Minibinder mutations against a Hydrotalea DinB family protein

The binder covers a mostly helical surface of a DinB family protein from Hydrotalea. That surface includes a tyrosine-rich stretch near the N terminus, a cluster of histidines, and a patch of methionines beside a pair of short strands. Nothing here is measured: the structures are models, and every statement about binding comes from computation.

Target sequence: MSRPLVGDYPAYYENYIQLTGGSNNMHELVQNFSNSLQEFYTSLPVDKENFSYAPGKWTPKDILQHVIDTERIMVYRMLTFARSDNKSLPGFDEEWYAKRANAGNRTLKSLQDEWVALRASSNQFLMSLTEDMLSLSGTANNYKVTVNAMGFMLFGHLLHHKKVLQEKYLQ

Starting binder sequence: GVEELQRELRRFVARRAARIDGDPDDPAEKRAVKRDVAAEYRELRRRLRRQGASPDDEAALRQAHRQARPGIGLL

Backbone model:
């Protein structure tokens, strides 16, 4: 399966797809980004773990919790659609989830350990997807998306938050 | 044709989302983009109607708007 085509994903997330440039399929996506993303997220500095660059903005702990929550939800959606389950899946309120997660009461290490375990599990699932499964689609948050596009969006989302952390938090 | 307007809408949404300073997952950012996308859609719809477009063409542009707007953006 190649890169997602126009219509496979919401245009709002075009930049997430573009961030995965250089990867032409699911296998390359996993190969090209897994190690560098792991190195980055597991090396977040403890002395910045609760830093917020402006009032009301998330901390690095909040961001890590958010990418964990998002990955779980995205993999569930991909699983559902890869099994040809044609139900419409809801969105989720990211701000409500972040508020209720109370990530500030966790250690950064605890969050990093959860993220590493989740990434390993997700990669096994992603590598299991056949071309037929990758071409399947479903409806999430009222948008039609392909399984292939959701995998690219998952990595694009991680790459996006890495960029936000680098530019706004770790300077 | 409607296909060109659909491409214009998609390009507008992608460019508008790329201008977000901060977190595109922030609901306030999504609401702002949704407003701008709705305004762009209305302008494209006016252009389509001036061209004498069929009901199928209008439906196609309406569907493109539904798929482009960030209301699905609580990922």
């Amino acid at each position: 399966m190649s890169r997602p085509l126009v219509g496979d994903y919401p245009a709002y997330y075009e930049n997430y797809i573009q961030l995965t440039g250089g990867s032409n399929n699911m296998h390359e996506l996993v190969q090209n980004f897994s190690n560098s993303l792991q190195e980055f997220y597991t090396s977040l500095p403890v002395d910045k773990e609760n830093f917020s660059y402006a009032p009301g903005k998330w901390t690095p702990k909040d961001i890590l919790q958010h990418v964990i929550d998002t990955e779980r939800i995205m993999v569930y959606r991909m699983l559902t659609f890869a099994r040809s389950d044609n139900k419409s899946l809801p969105g989720f309120d990211e701000e409500w989830y972040a508020k209720r997660a109370n990530a500030g009461n966790r250690t950064l290490k605890s969050l990093q350990d959860e993220w590493v375990a989740l990434r390993a599990s997700s990669n096994q699932f992603l590598m299991s997807l056949t071309e037929d499964m990758l071409s399947l689609s479903g409806t999430a948050n009222n948008y039609k998306v392909t399984v292939n596009a959701m995998g690219f969006m998952l990595f694009g989302h991680l790459l996006h938050h890495k960029k936000v952390l680098q530019e706004k938090y770790l300077q | 044709g409607v296909e060109e307007l659909q491409r214009e809408l998609r390009r507008f949404v992608a460019r508008r989302a790329a201008r977000i300073d901060g977190d595109p997952d922030d609901p306030a950012e999504k609401r702002a983009v949704k407003r701008d996308v709705a305004a762009e859609y209305r302008e494209l719809r006016r252009r389509l109607r001036r061209q004498g477009a069929s009901p199928d063409d209008e439906a196609a542009l309406r569907q493109a708007h539904r798929q482009a707007r960030p209301g699905i953006g609580l990922l």

The binder has 75 residues and three helices. Each mutant is made from and compared with the template, the best design up to that point, beginning with the starting binder.

Mutant 1. Arginine 10 to phenylalanine changes a residue in the binder's first helix that rests against target Val6 and Ala11. The predicted affinity stays about where it was, and the template is unchanged. The ring keeps both contacts and adds target Tyr9, while binder Asp25 loses its hydrogen bond to target Tyr16 and binder Lys30 its salt bridge to target Glu94. This nonpolar spot seems to accept a ring as readily as the long stem of arginine.

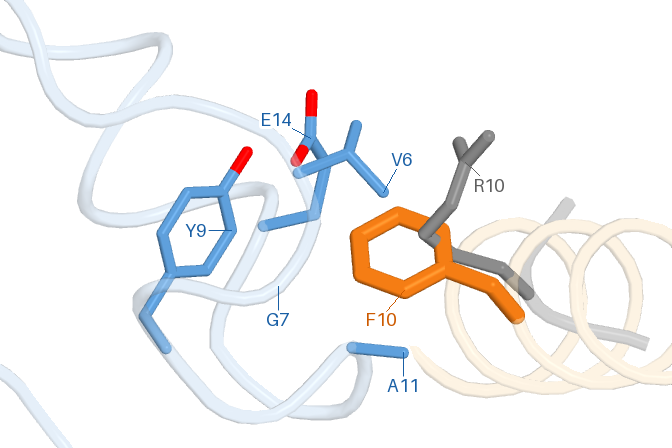
Arginine 10 to phenylalanine, with the old side chain in gray, the new one in orange, and target residues including Val6, Tyr9 and Ala11 in blue. Only one of the repeated predictions is pictured each time, with dashes for its possible hydrogen bonds; the text follows the consensus of the predictions, so the two can differ.

Mutant 2. Aspartate 25 to tryptophan alters the loop after the binder's first helix, where the aspartate hydrogen bonds to target Tyr16, His66, His157 and His161 and lies near the like charge of Glu94. Predicted binding is weaker, and the mutation is dropped. The model cannot place this binder reliably. A bulky indole probably cannot fit among the histidines or accept their hydrogen bonds as a carboxylate does.

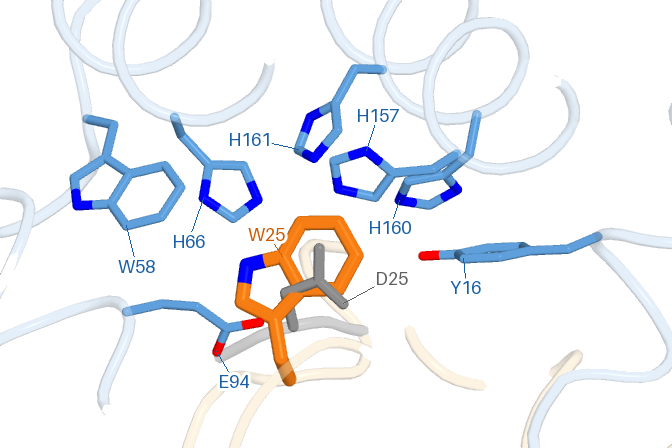
Aspartate 25 to tryptophan, with target Tyr16, His66, His157 and His161.

Mutant 3. Arginine 10 to alanine shortens the side chain that lies on target Val6 and Ala11. The screen predicts weaker binding, so arginine stays. No dependable pose emerges. Since phenylalanine is tolerated here, the likely loss is bulk against the target rather than positive charge.

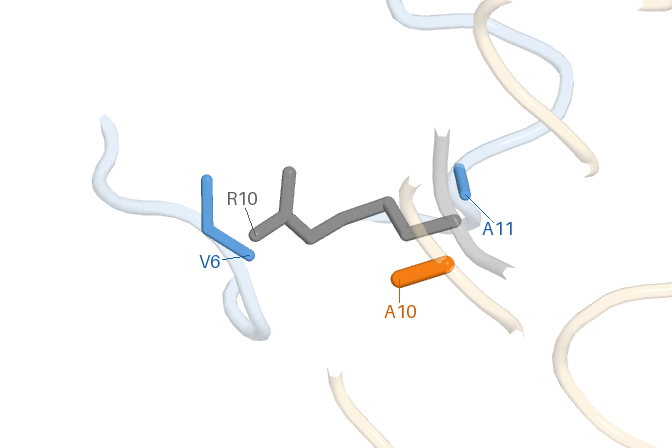
Arginine 10 to alanine, with target Val6 and Ala11.

Mutant 4. Aspartate 23 to tyrosine replaces a binder loop residue that only grazes target Trp58, His160 and His161. The bottom line is poorer predicted binding, and the template stands. The mutant's position on the target is uncertain, and the faint original contacts explain little. Tyrosine may crowd the histidines or disturb the loop that presents binder Asp25.

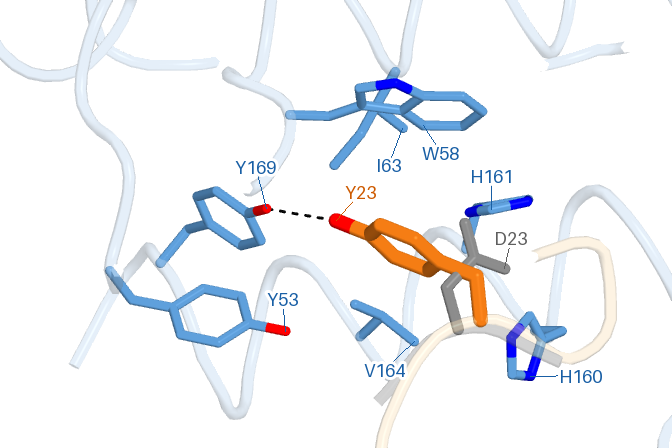
Aspartate 23 to tyrosine, with target Trp58, His160, His161 and Val164.

Mutant 5. Valine 33 to leucine enlarges a residue in the binder's second helix that sits against target Tyr12. The mutation likely makes a looser binder than the template, according to the prediction, and is set aside. The model settles on no clear arrangement. Binder Val13, Ala17, Ile20 and Lys30 also surround that tyrosine, so there may be no room for a longer side chain.

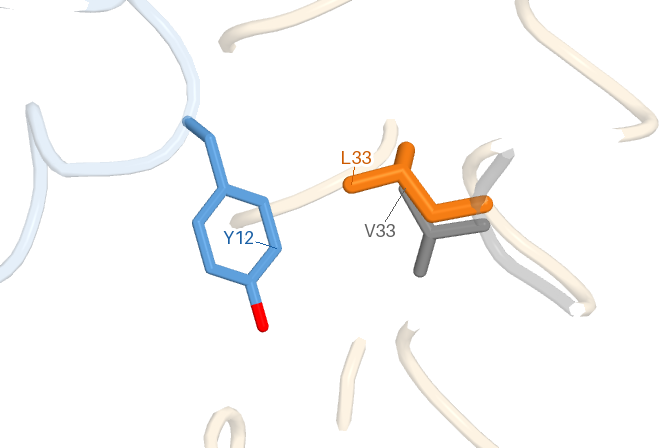
Valine 33 to leucine, with target Tyr12.

Mutant 6. Leucine 74 to phenylalanine falls in the binder's C-terminal tail, where leucine only brushes target Tyr13, Arg77, Phe92 and Glu94. The mutant is expected to bind much as before and is not carried forward. The ring lies against target Tyr13, Tyr16, Thr70, Met74, Phe92, Met153 and His157, and its backbone hydrogen bonds to Glu94. However, binder Asp25 trades its bond with target His157 for one with Tyr13, and binder Lys30 loses its salt bridge. These changes may cancel the added packing.

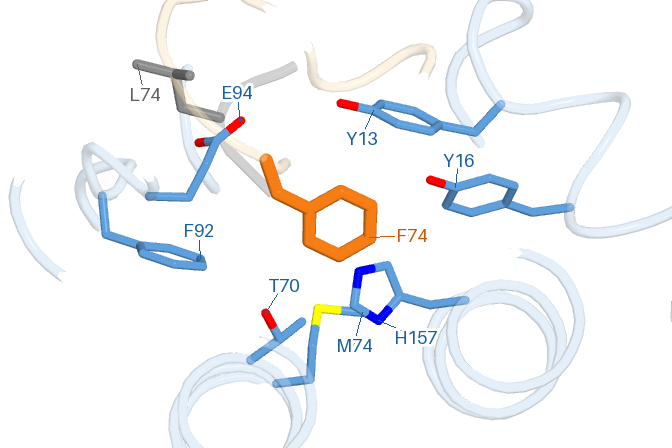
Leucine 74 to phenylalanine, with target Tyr13, Tyr16, Met74, Phe92 and His157.

Mutant 7. Lysine 30 to tryptophan replaces a residue in the binder's second helix that lies along target Tyr12, hydrogen bonds to Tyr13 and forms a salt bridge with Glu94. The predicted affinity falls sharply, and lysine is retained. No trustworthy model of the complex results. Mutants 1 and 6 lose the salt bridge at little net cost, so the ring's bulk and the loss of lysine's other contacts probably matter too.

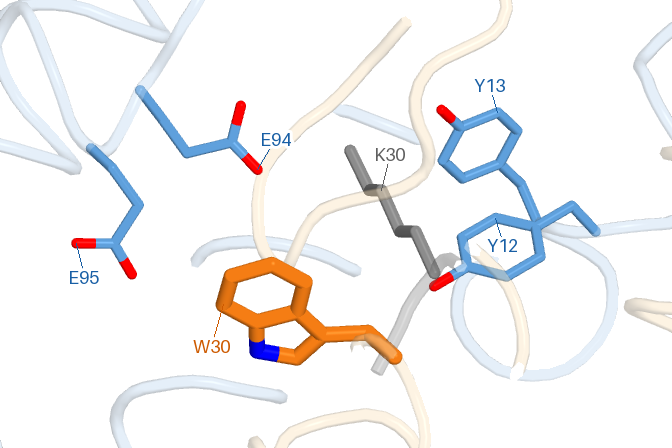
Lysine 30 to tryptophan, with target Tyr12, Tyr13 and Glu94.

Mutant 8. Aspartate 25 to leucine puts a nonpolar side chain of similar size in place of the carboxylate bonded to target Tyr16 and the histidine cluster. Binding is predicted to be weaker, and the template remains. The binder's placement is unresolved. With both leucine and tryptophan faring worse, the site appears to need hydrogen bond acceptors, even at the price of a negative charge near target Glu94.

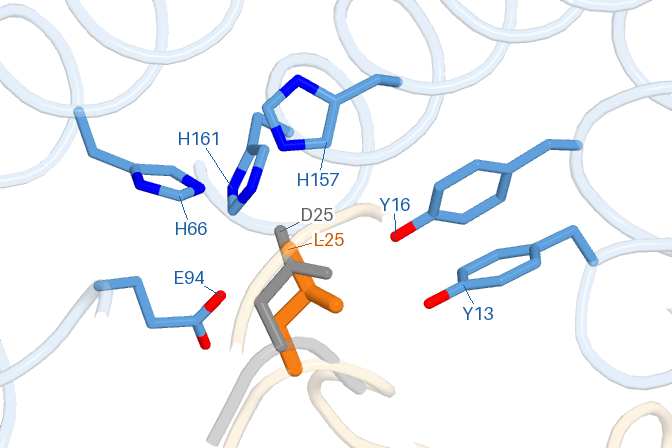
Aspartate 25 to leucine, with target Tyr16, His66, Glu94, His157 and His161.

Mutant 9. Isoleucine 72 to phenylalanine changes a residue in the binder's third helix whose backbone hydrogen bonds to target Asn141. The screen predicts essentially unchanged binding, and the mutation is not adopted. The backbone bond disappears, and the ring rests on target Asp93 instead. One modest contact seems to substitute for another.

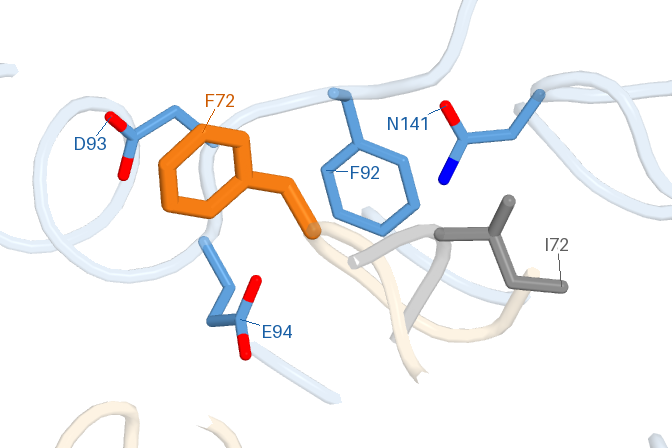
Isoleucine 72 to phenylalanine, with the old binder laid onto the new pose, beside target Asp93 and Asn141.

Mutant 10. Proline 24 to glutamine alters a binder loop residue that touches target Tyr12, Tyr16 and His160 and hydrogen bonds to Tyr12 through its backbone. The result is greatly improved predicted binding, and this mutant becomes the template. Glutamine keeps the tyrosine contacts, adds side-chain hydrogen bonds to target Asn15 and the Tyr12 backbone, and bonds to His160 through its own backbone. Binder Asp23 now packs against target Val164, and binder Asp25 against His161. The amide probably satisfies polar groups that proline cannot, and a freer backbone may help the loop settle.

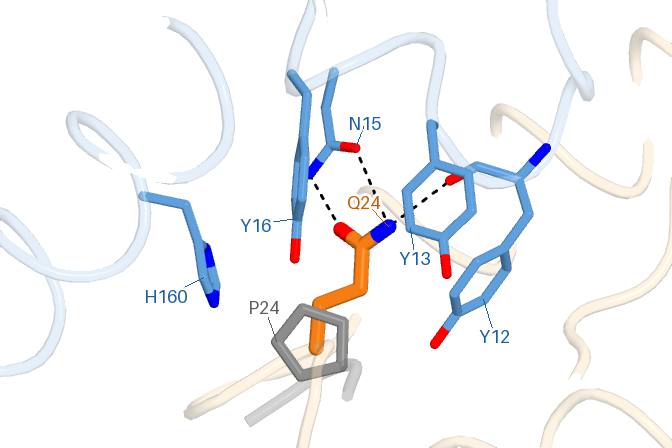
Proline 24 to glutamine, with target Tyr12, Asn15, Tyr16 and His160.

Mutant 11. Leucine 74 to phenylalanine is now made on the Gln24 template, where leucine contacts target Tyr13, Tyr16, Thr70, Met74, Met153 and His157 and its backbone bonds to Arg77. The prediction is a tighter binder, which becomes the template. Phenylalanine touches the same residues, and the backbone bond moves to target Glu94. Binder Gln24 loses its bond to target His160, while binder Asp25 loses its bond to His66 and its packing on His161. The ring may fill this largely nonpolar pocket more completely, although mutant 6 shows that the benefit depends on the rest of the binder.

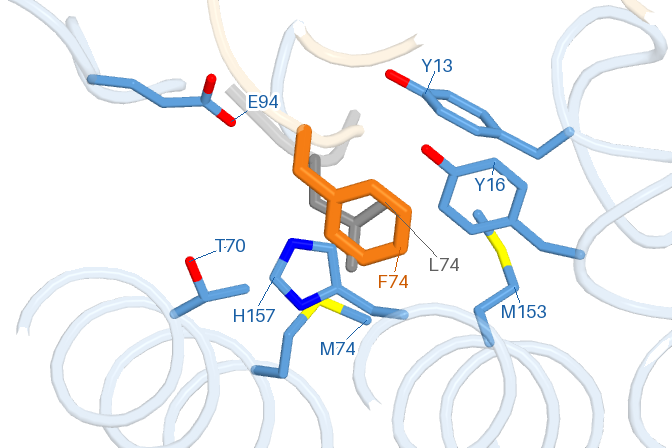
Leucine 74 to phenylalanine, with target Tyr13, Tyr16, Thr70, Met74, Met153 and His157.

Mutant 12. Arginine 19 to glutamine removes a charge from the binder's first helix, at a position with no persistent target contact. The mutant is expected to bind more avidly and takes over as the template. Glutamine makes no lasting contact either, so the interface contacts do not explain the gain.

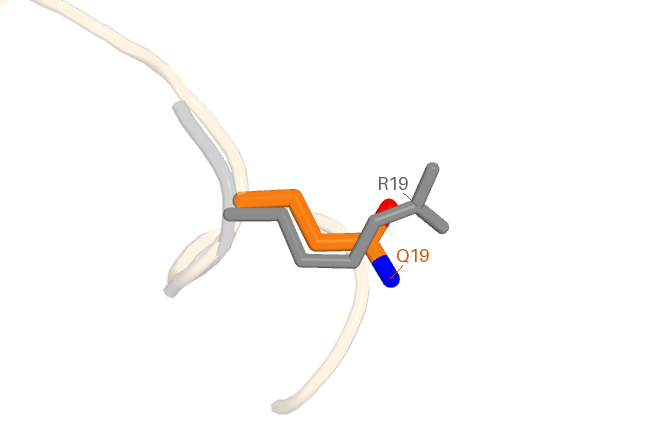
Arginine 19 to glutamine, with no target residue close enough to be drawn.

Mutant 13. Glutamine 24 to arginine replaces the binder amide that hydrogen bonds to target Asn15 and the Tyr12 backbone while lying against Tyr12 and Tyr16. The computed affinity falls, and glutamine stays. Arginine keeps the bond from its own backbone to target Tyr12 and rests on Asn15 and Tyr16, but makes neither side-chain hydrogen bond. Binder Gln67 gains packing on target Tyr143 and Lys144, evidently without making up the difference. As with proline, the comparison points to a good fit for the amide.

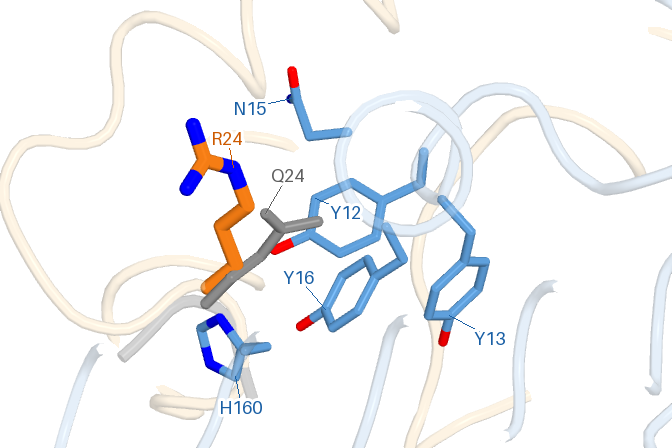
Glutamine 24 to arginine, with target Tyr12, Asn15 and Tyr16.

Mutant 14. Glutamine 67 to histidine changes a residue in the binder's third helix that hydrogen bonds to the backbone of target Lys144. Predicted binding is about the same, and the template is kept. Histidine preserves the bond and adds packing against target Tyr9 and Lys144. Either polar side chain seems adequate here, and the extra contact brings no clear benefit.

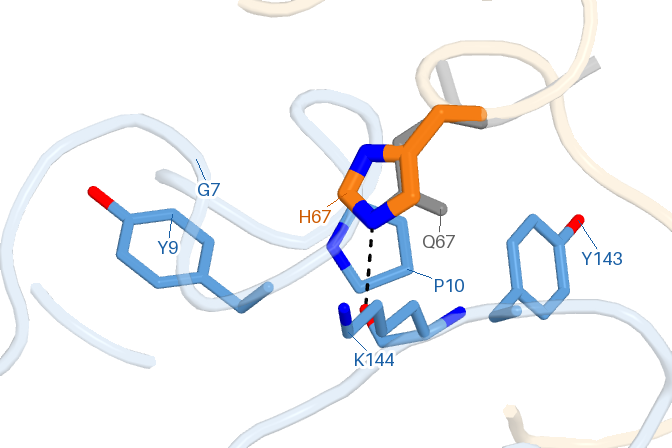
Glutamine 67 to histidine, with target Tyr9, Tyr143 and Lys144.

Mutant 15. Proline 70 to aspartate replaces a residue in the binder's third helix that leans on target Tyr12. The screen predicts stronger binding, and the mutation joins the template. Aspartate lies against target Asn142 and hydrogen bonds to Asn141 through its backbone. Binder Gln67, Ala68 and Arg69 lose their bonds to target Lys144, Tyr12 and Tyr143, respectively, while binder Gln24 and Asp25 recover the histidine contacts lost in mutant 11. Removing proline may let the binder's C-terminal end reseat, and nothing singles out the new charge as the cause.

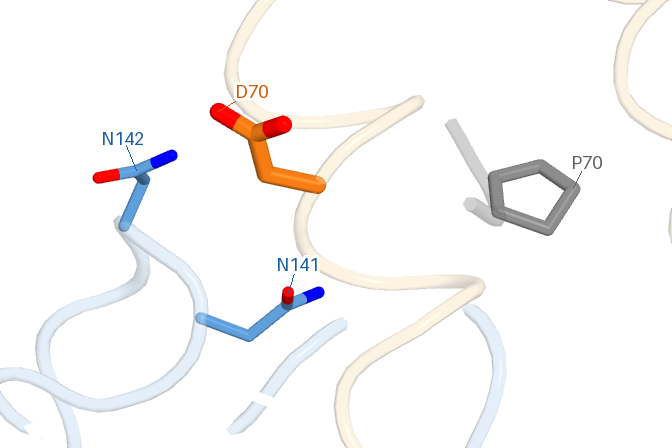
Proline 70 to aspartate, with the old binder laid onto the new pose, beside target Asn141 and Asn142.

Mutant 16. Phenylalanine 74 to leucine reverses the earlier tail mutation. In this template the ring has moved, contacting target Pro10, Met74, Ala140, Val145, Met150 and Met153, with a backbone bond to Arg77. On balance, predicted binding is little affected, and phenylalanine stays. Leucine keeps these contacts except for target Met74 and Met150, while binder Gln24 and Leu75 lose backbone bonds to target His160 and Tyr13, respectively. With the tail in this position, either hydrophobic side chain appears sufficient.

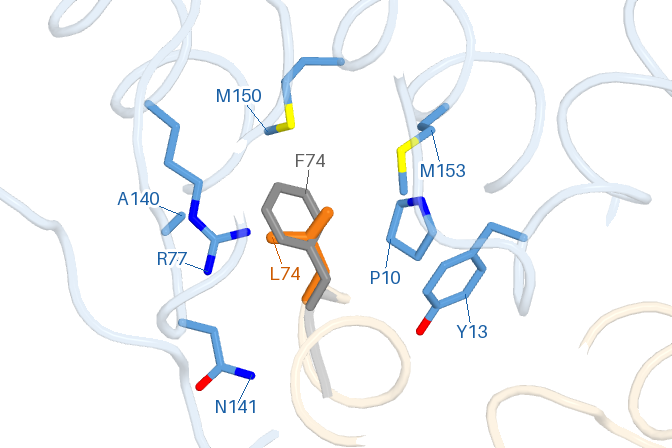
Phenylalanine 74 to leucine, with target Pro10, Ala140, Met150 and Met153.

The best design overall is mutant 15, which combines arginine 19 to glutamine, proline 24 to glutamine, proline 70 to aspartate and leucine 74 to phenylalanine. Its interface is modelled with confidence, and its predicted binding is far stronger than that of the starting binder.

Final binder sequence: GVEELQRELRRFVARRAAQIDGDQDDPAEKRAVKRDVAAEYRELRRRLRRQGASPDDEAALRQAHRQARDGIGFL

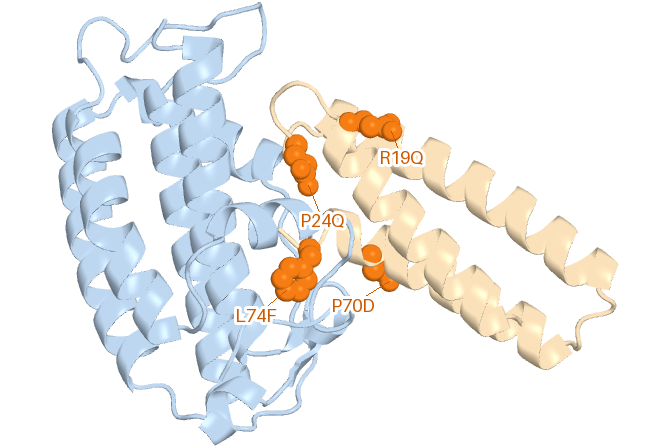
The whole final complex, with the target in pale blue, the binder in pale orange, and the side chains that differ from the start as orange spheres.

Against this target, the predictions favor a polar binder loop at the histidine cluster. Binder Asp25 supplies a small acceptor for target Tyr16, His66, His157 and His161, and binder Gln24 supplies an amide for target Asn15 and the Tyr12 backbone. In the final model they are flanked by binder Asp23, bonded to target His160, and binder Asp26, paired with target Lys57. They also favor a close fit around target Tyr12, provided by binder Val13, Ala17, Ile20, Lys30, Val33 and Ile72, with the lysine reaching on to target Tyr13 and Glu94.

At the binder's C-terminal end, the predictions favor aspartate over proline at position 70 and a hydrophobic tail, with binder Phe74 and Leu75 covering the target's methionine patch. Phenylalanine at 74 matches or beats leucine, depending on the template. Glutamine is preferred to arginine at binder position 19, for no evident reason. The changes to avoid in the binder are hydrophobic replacements for Asp25, large rings at 23 or 30, leucine at 33, proline or arginine at 24 and, at least in the starting design, alanine at 10.